Side-chain replacements in a nanobody directed at an Oscillospiraceae polyketide cyclase/dehydrase

The binder covers a short stretch of strand and a neighbouring loop on a polyketide cyclase/dehydrase from Oscillospiraceae. The strand presents isoleucine and valine followed by two lysines and an aspartate, while the loop supplies proline, aspartate, glycine and valine. All structures and binding changes described here are computational predictions, not experimental observations.

The target sequence, which may be one domain of the protein, is: MKRERISQMAAVLHAPVEQVWNVVTDNTDWSWRSDLCAIKEKPDGVTFIEYPKKGSETVFRIVKKDPYRLYAFHMEHAMFTGEWTGEFSKAPSGGTCIVFTERLRIRNPVIWLLSFALMDLHGMQERYFHDLRVKLGEKSDEEA

The starting binder, a nanobody (VHH), is: EVQLVESGGGLVQAGGSLRLSCVASGIISNSDPMAWYRQPPGNERDWVATIFDDKTYYADSVKGRFTVSRDNAKNTLYLQMNSLEPEDTATYYCWDYSRMIWGQGTLVTVSS

This is the structural model for those sequences.
């Protein structure tokens, strides 16, 4: 049975692709994330755990890390499994285009139905992009 | 479709060495994290070693004795196992994180 939620969001940033990539992929400097208490890296070099301020932790396993182009991981959570994909490219303006895609598979049919009311995936991505822009020293539309 | 085929397992005396190979039928690169896992008889698969982004990572139980490496030109992942102990007895599996596929496994038996 397929119980999926898909959320994709794109943005254009002024920072060069190497800088955007380094910020997104550095699990040791996570304090710019307003939704997290911590990130803990596991000894296997590919697994990390995000501990959110609200809710339970998510376990991430890196499945692809192609510098400055593609970052992808598998996600495990008490309520869902899923995949995250980040595509990076040079914008025509000289900055960076990013396209982040999150595909969640909700474990329980009742939770799946409730997730449309209780899990604002688009809003979570907007918060991430806002935090990223702040980290890069770029103005958000809401704070300009 | 990519397949992974492990080889090099066998019976070895404690203190001995073996080198395992895992040949992929498709291209692998440094952006593709790959790992060795092992499954002792009657137990779950345990992580052994990872190679990713020109770095290697090892479980505490094998550090200093096992070395993971790969030759991307040959699409091959290696595990050099030295100073083998009876507790290393297991079926060893190659794991490709990018494709989420396992090999069929190769049995290593370490006798005392």
């Amino acid at each position: 049975m397929k119980r999926e939620r898909i959320s994709q969001m794109a943005a254009v940033l002024h920072a060069p692709v190497e800088q955007v990539w380094n910020v997104v992929t550095d699990n040791t400097d996570w304090s710019w994330r307003s939704d997290l208490c911590a990130i803990k890296e596991k000894p296997d070099g590919v697994t990390f755990i995000e501990y959110p301020k609200k809710g339970s932790e998510t376990v991430f396993r890196i499945v692809k890390k192609d510098p400055y182009r593609l970052y992808a991981f598998h996600m495990e959570h008490a309520m869902f499994t899923g995949e995250w994909t980040g595509e990076f490219s040079k914008a025509p303006s000289g900055g960076t285009c990013i396209v982040f895609t999150e595909r969640l598979r909700i474990r329980n049919p009742v939770i799946w139905l409730l997730s449309f009311a209780l899990m604002d995936l688009h809003g979570m991505q907007e918060r991430y992009f806002h935090d990223l822009r702040v980290k890069l020293g770029e103005k958000s539309d809401e704070e300009a | 479709e990519v397949q992974l085929v492990e080889s090099g397992g066998g019976l070895v005396q404690a203190g001995g060495s073996l080198r395992l190979s895992c040949v992929a039928s498709g291209i692998i690169s440094n952006s593709d994290p790959m790992a060795w896992y092992r499954q002792p008889p009657g137990n779950e698969r345990d992580w052994v070693a990872t190679i990713f982004d020109d770095k290697t990572y090892y479980a505490d139980s094998v550090k200093g004795r096992f070395t993971v490496s790969r030759d991307n030109a040959k699409n091959t992942l290696y595990l050099q196992m030295n100073s083998l102990e009876p507790e290393d007895t297991a079926t060893y599996y190659c794991w490709d994180y990018s494709r989420m596929i396992w090999g069929q496994g190769t049995l290593v038996t370490v006798s005392s």

Numbering runs sequentially along each chain and follows no antibody scheme. The site comprises target strand residues I62 to D66 and loop residues P43 to V46. The binder meets it with S31, D32 and P33 in CDR1, framework residue W47, T50, F52 and Y57 in CDR2, and Y97 and S98 in CDR3. Each mutant is built on and compared with the template, meaning the best design up to that point.

The first mutant is D32M/S98T. Binder D32 forms a salt bridge with target K64, and binder S98 donates or accepts a hydrogen bond at the backbone of target V63. The pair presumably makes the binder superior to the starting design, and this mutant becomes the template. M32 only grazes target V63 and K64, while T98 keeps the hydrogen bond and adds contact with V63, and binder S31 now rests against K64. Threonine's extra methyl group may suit the valine, and an exposed salt bridge may be worth little, but neither replacement can be credited alone.

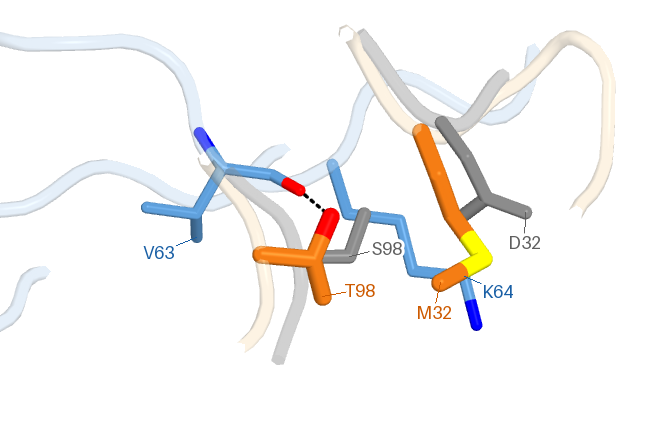
D32M/S98T beside target V63 and K64, with old side chains in gray, new ones in orange and target residues in blue. The close-ups each come from a single predicted structure, whose polar contacts are dashed; the description keeps to bonds found in a majority of the models.

Next comes S31A in CDR1, where the serine lies against target K64 and D66 and makes a backbone-to-backbone hydrogen bond with K65. S31A is predicted to improve binding and is carried forward. Alanine retains all these interactions, so the contacts do not explain the gain. Possibly the hydroxyl costs something to desolvate and earns nothing in return.

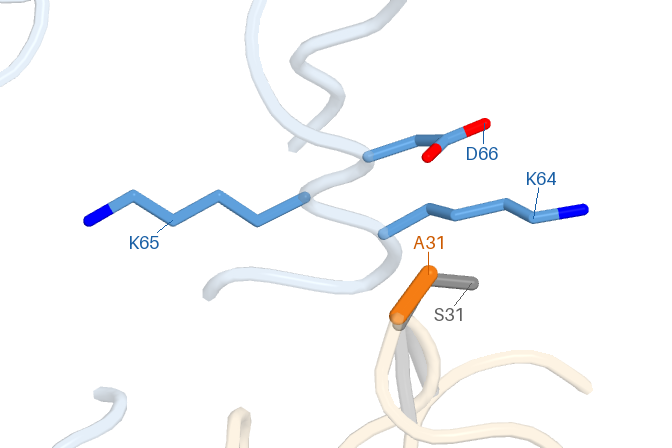
S31A with target K64, K65 and D66.

T98A alters the CDR3 threonine that is hydrogen-bonded to the backbone of target V63. Predicted affinity for the target weakens, and the template stands. Alanine touches V63 but has no hydroxyl for the bond, and binder P33 loses contact with target I62. The bond may therefore help seat CDR1 as well as CDR3.

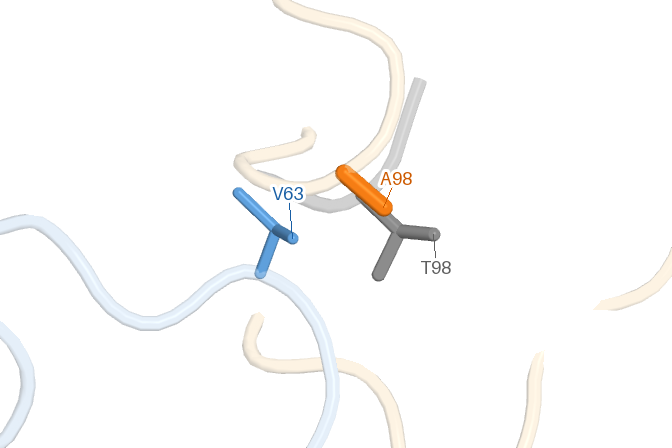
T98A with target V63.

F52V changes the CDR2 phenylalanine, which in the template lies against target I62 and K65. If it is applied, binding is expected to go down, so F52 stays. Valine merely brushes target G45, V46 and K65 and no longer reaches I62, although binder M32 settles against K64. The side chain is probably too short to cover the isoleucine and the hydrocarbon stem of the lysine.

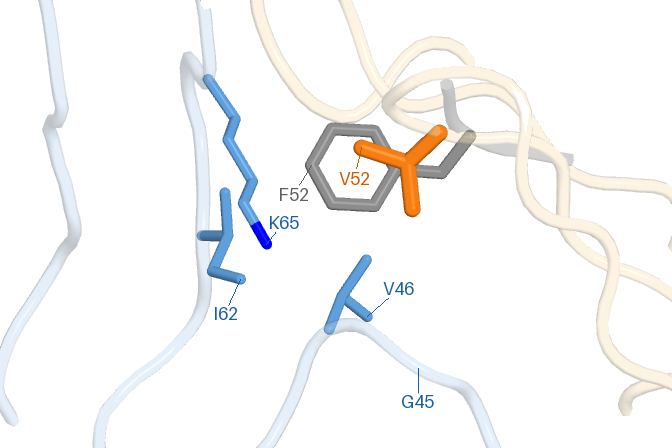
F52V with target G45, V46, I62 and K65.

P33F/F52L combines a CDR1 and a CDR2 replacement. Binder P33 nestles among target V46, I62 and V63, and F52 contacts I62 and K65. The pair leaves the modelled hold on the target far looser than the template's and is dropped. No reliable placement of the binder emerges, so new contacts cannot be read, and this mutant alone cannot show which replacement is responsible.

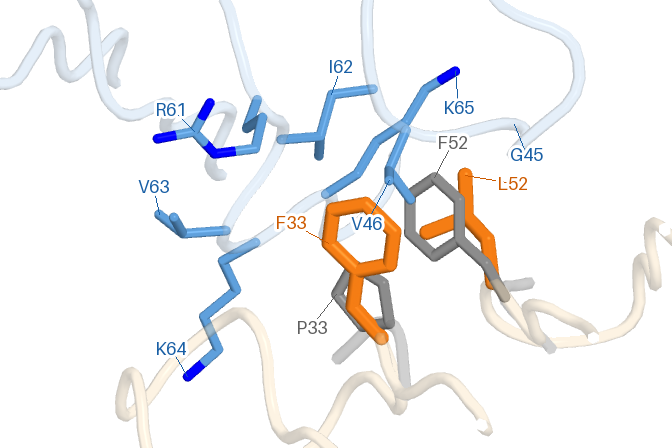
P33F/F52L laid onto the template's pose, with target G45, V46 and R61 to K65.

In M32L/T98K, the binder's methionine starts out just touching target K64, and its threonine is bonded to the backbone of V63. These replacements presumably make the binder far inferior to the template, which is retained. The position of the binder becomes uncertain. Lysine removes the hydroxyl and could bring positive charge near target K64, but a contribution from M32L cannot be excluded.

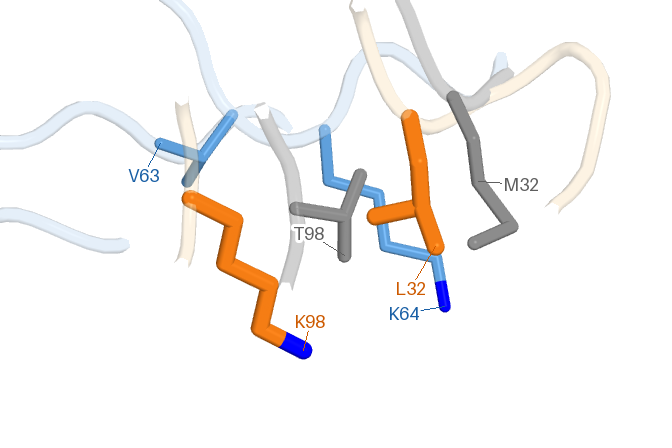
M32L/T98K with target V63 and K64.

P33V exchanges only the proline that sits among target V46, I62 and V63. It greatly weakens predicted binding and is not kept. The model yields no trustworthy arrangement of the complex. Since valine is nonpolar and close to proline in size, the result suggests a need for the ring itself, either for its shape or for its restraint of the CDR1 backbone.

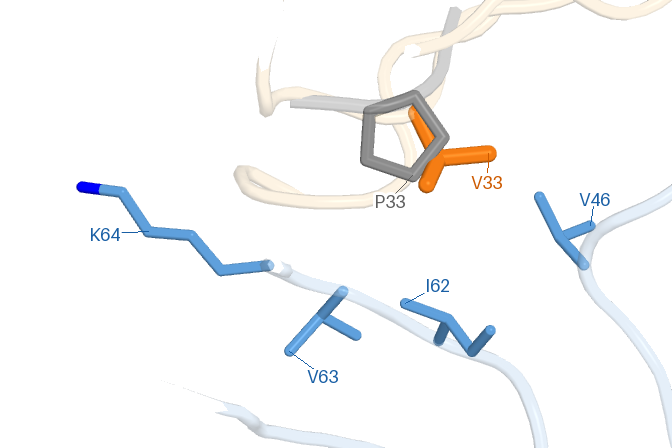
P33V laid onto the template's pose, with target V46, I62, V63 and K64.

T50Y concerns the CDR2 threonine that makes a hydrogen bond to the backbone of target D44. Computed affinity for the target weakens sharply, and T50 is retained. The mutant has no dependable binding geometry. Tyrosine also carries a hydroxyl, but at the far end of a bulky ring, where it is unlikely to reproduce a short-range bond to the loop.

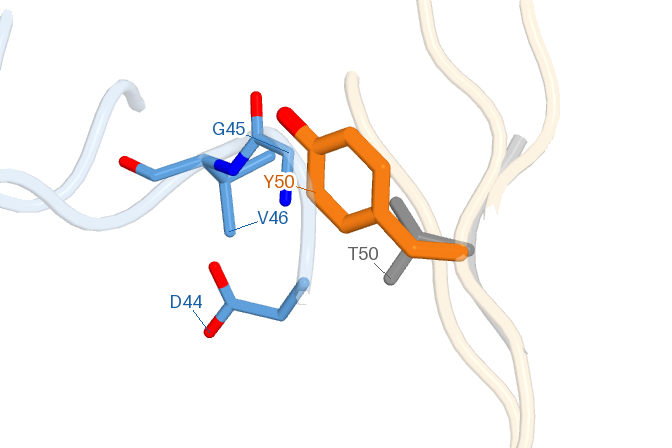
T50Y laid onto the template's pose, with target D44, G45 and V46.

T50E puts an acidic side chain in place of the same threonine and its bond to the target D44 backbone. With this replacement, binding is expected to go down steeply, and the template is unchanged. Again the binder cannot be placed with confidence. Glutamate is longer, normally cannot donate a hydrogen bond, and may be repelled by D44. Both replacements are consistent with a position that needs a small, neutral hydroxyl side chain.

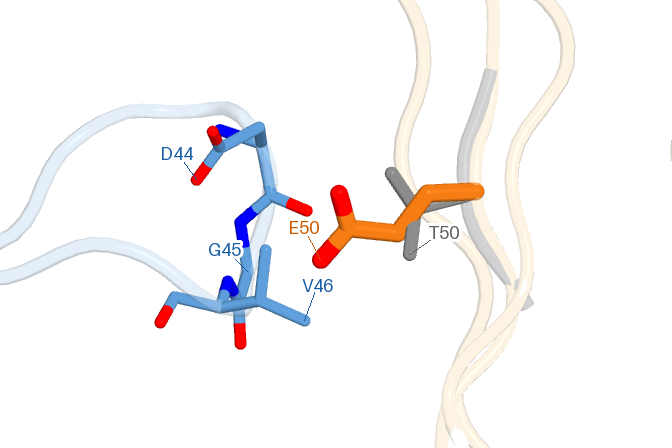
T50E laid onto the template's pose, with target D44, G45 and V46.

T98M returns to the binder threonine bonded to the backbone of target V63. It leaves the predicted hold on the target looser, so it is set aside. Methionine lies against V63 without the hydrogen bond, and binder P33 again parts from target I62. A larger nonpolar side chain apparently does not make up for the hydroxyl.

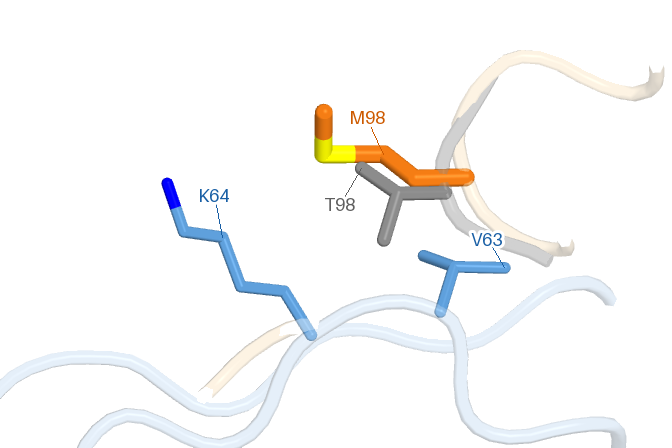
T98M with target V63 and K64.

T98G removes the side chain that makes this bond to target V63 altogether. It presumably makes the binder far inferior to the template and is discarded. Glycine scarcely meets V63. It offers neither the hydroxyl nor the nonpolar contact that alanine preserves, and it may also make CDR3 more flexible.

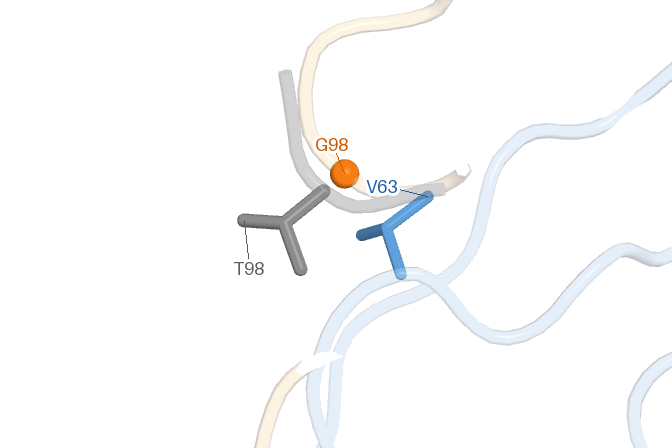
T98G with target V63.

P33A substitutes a methyl side chain for the binder proline that contacts target V46, I62 and V63. The replacement is predicted to weaken binding severely, and the proline stays. No well-defined complex is obtained. Alanine is unlikely to crowd the site, which supports the inference that the loss comes from removing the ring and not simply from adding bulk.

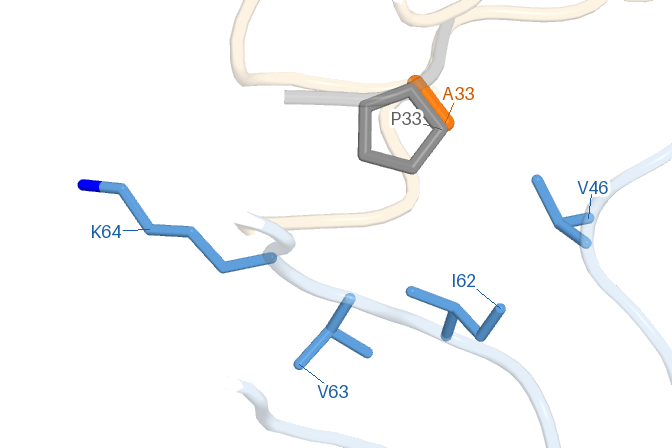
P33A with target V46, I62, V63 and K64.

T98Q offers an amide in place of the binder hydroxyl that bonds to the target V63 backbone. Modelled affinity for the target weakens greatly, and the template is kept. Glutamine touches V63 but forms no hydrogen bond to it, and binder P33 loses target I62. Polarity alone seems insufficient, probably because the bonding group must sit close to the binder's main chain.

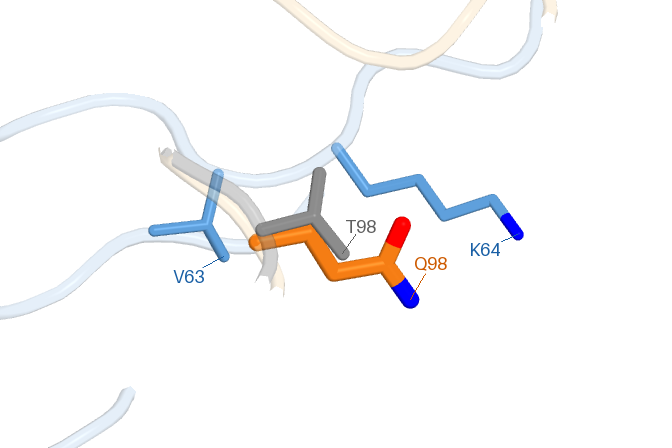
T98Q with target V63 and K64.

Y97H changes the adjacent CDR3 residue, a tyrosine that leans on target V46. If it is introduced, binding is expected to go down, so Y97 remains. Histidine still contacts V46, and the contacts give no clear reason for the loss. Its smaller, more polar ring may cover the valine less effectively.

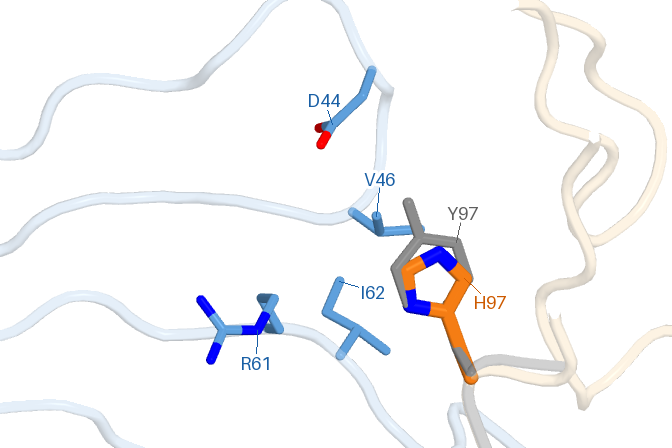
Y97H with target D44, V46, R61 and I62.

F52L is now made singly, replacing the binder phenylalanine that rests on target I62 and K65. It leaves the predicted hold on the target tighter, and this mutant becomes the template. Leucine keeps both contacts, and binder M32 comes to lie against target K64. That shift also accompanies F52V, so it is not enough by itself. Leucine probably combines a less bulky fit with the reach to I62 that valine lacks. The result also points to P33F as the likely cause of the loss in P33F/F52L.

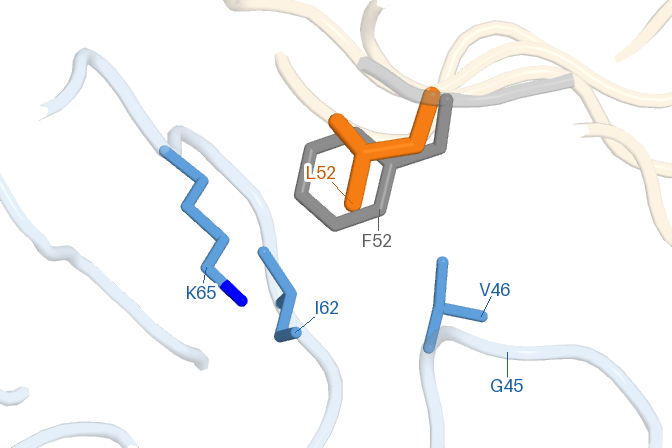
F52L with target G45, V46, I62 and K65.

A31E is made on this new template, where the binder alanine touches target K64 and D66 and its backbone is hydrogen-bonded to that of K65. It presumably makes the binder far inferior, and A31 is retained. Glutamate keeps the backbone bond and contacts all three residues, but its charge lies close to that of D66, and binder M32 loses its contact with K64. Repulsion from the aspartate likely outweighs any attraction to the lysines.

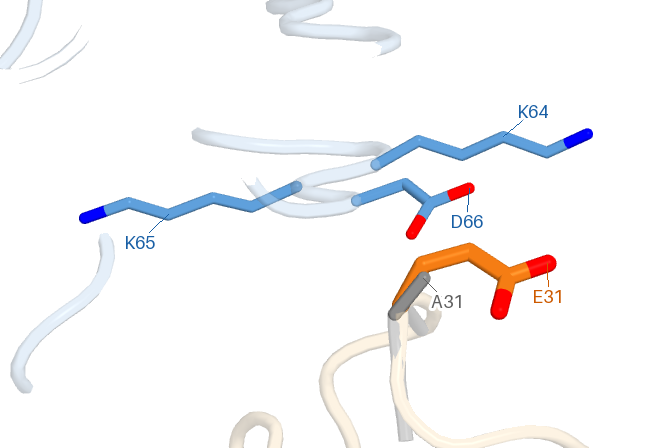
A31E with target K64, K65 and D66.

P33N/Y97Q places amides at two binder positions: the proline among target V46, I62 and V63, and the tyrosine against V46. The pair is predicted to weaken binding drastically and is not adopted. The binder's placement is unresolved. Both replacements make the cover over a nonpolar patch more polar, and other mutants suggest that either position could contribute, but their effects are not separated here.

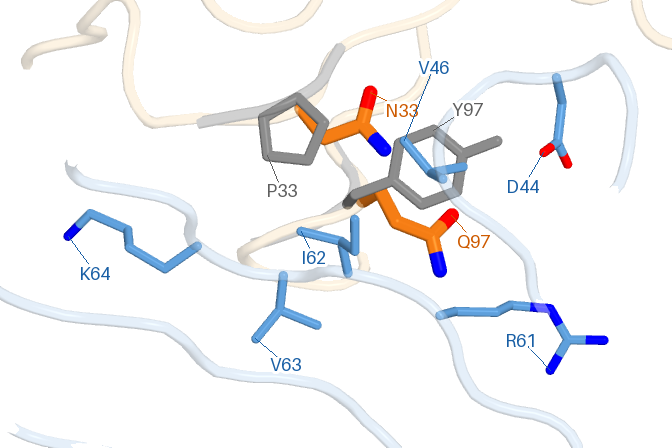
P33N/Y97Q laid onto the template's pose, with target D44, V46 and R61 to K64.

P33L introduces a longer aliphatic side chain where the binder proline meets target V46, I62 and V63. Predicted affinity for the target falls a long way, and the template stands. The model again finds no credible docking arrangement. Leucine thus fares like alanine and valine, which suggests that nonpolar character cannot stand in for proline's geometry.

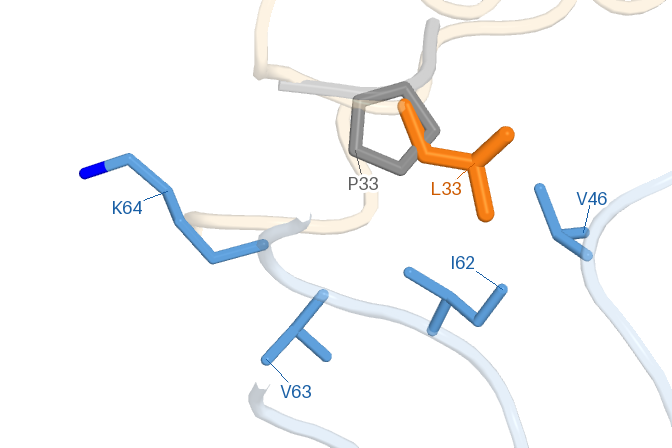
P33L laid onto the template's pose, with target V46, I62, V63 and K64.

The best design overall is S31A/D32M/F52L/S98T. It is predicted to bind far better than the starting nanobody, and its interface is modelled with confidence.

Its sequence is: EVQLVESGGGLVQAGGSLRLSCVASGIISNAMPMAWYRQPPGNERDWVATILDDKTYYADSVKGRFTVSRDNAKNTLYLQMNSLEPEDTATYYCWDYTRMIWGQGTLVTVSS

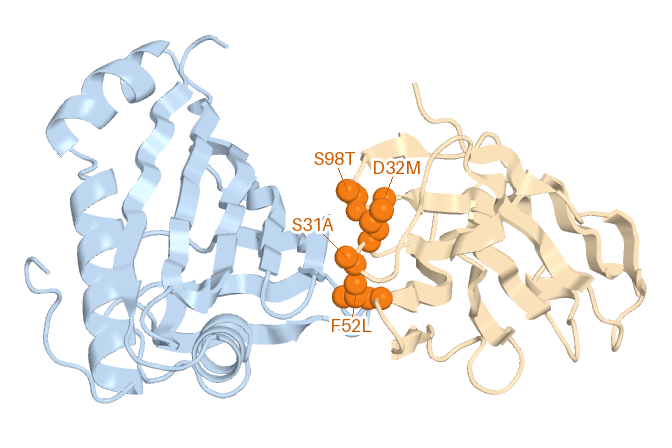
The whole final complex, with the target in pale blue, the binder in pale orange and the side chains that differ from the start as orange spheres.

For this target, the predictions favor a closely fitted nonpolar centre flanked by hydrogen bonds to the target's backbone. At the centre, they favor proline at binder position 33 against target V46, I62 and V63, leucine at 52 reaching I62 and K65, and tyrosine over histidine at 97 against V46. On the flanks, they favor short hydroxyl side chains, with T50 bonding to the backbone of target D44 and T98 to that of V63. Alanine suits binder position 31, whose backbone pairs with target K65. Methionine at 32 is compatible with target K64, although it is never tested alone. Binder W47 and Y57 cover the target loop but are not varied, so their preferences are unknown. The predictions argue against replacing P33, shortening residue 52 to valine, putting long side chains or ones without a hydroxyl at 50 or 98, and placing acidic groups near target D44 or D66.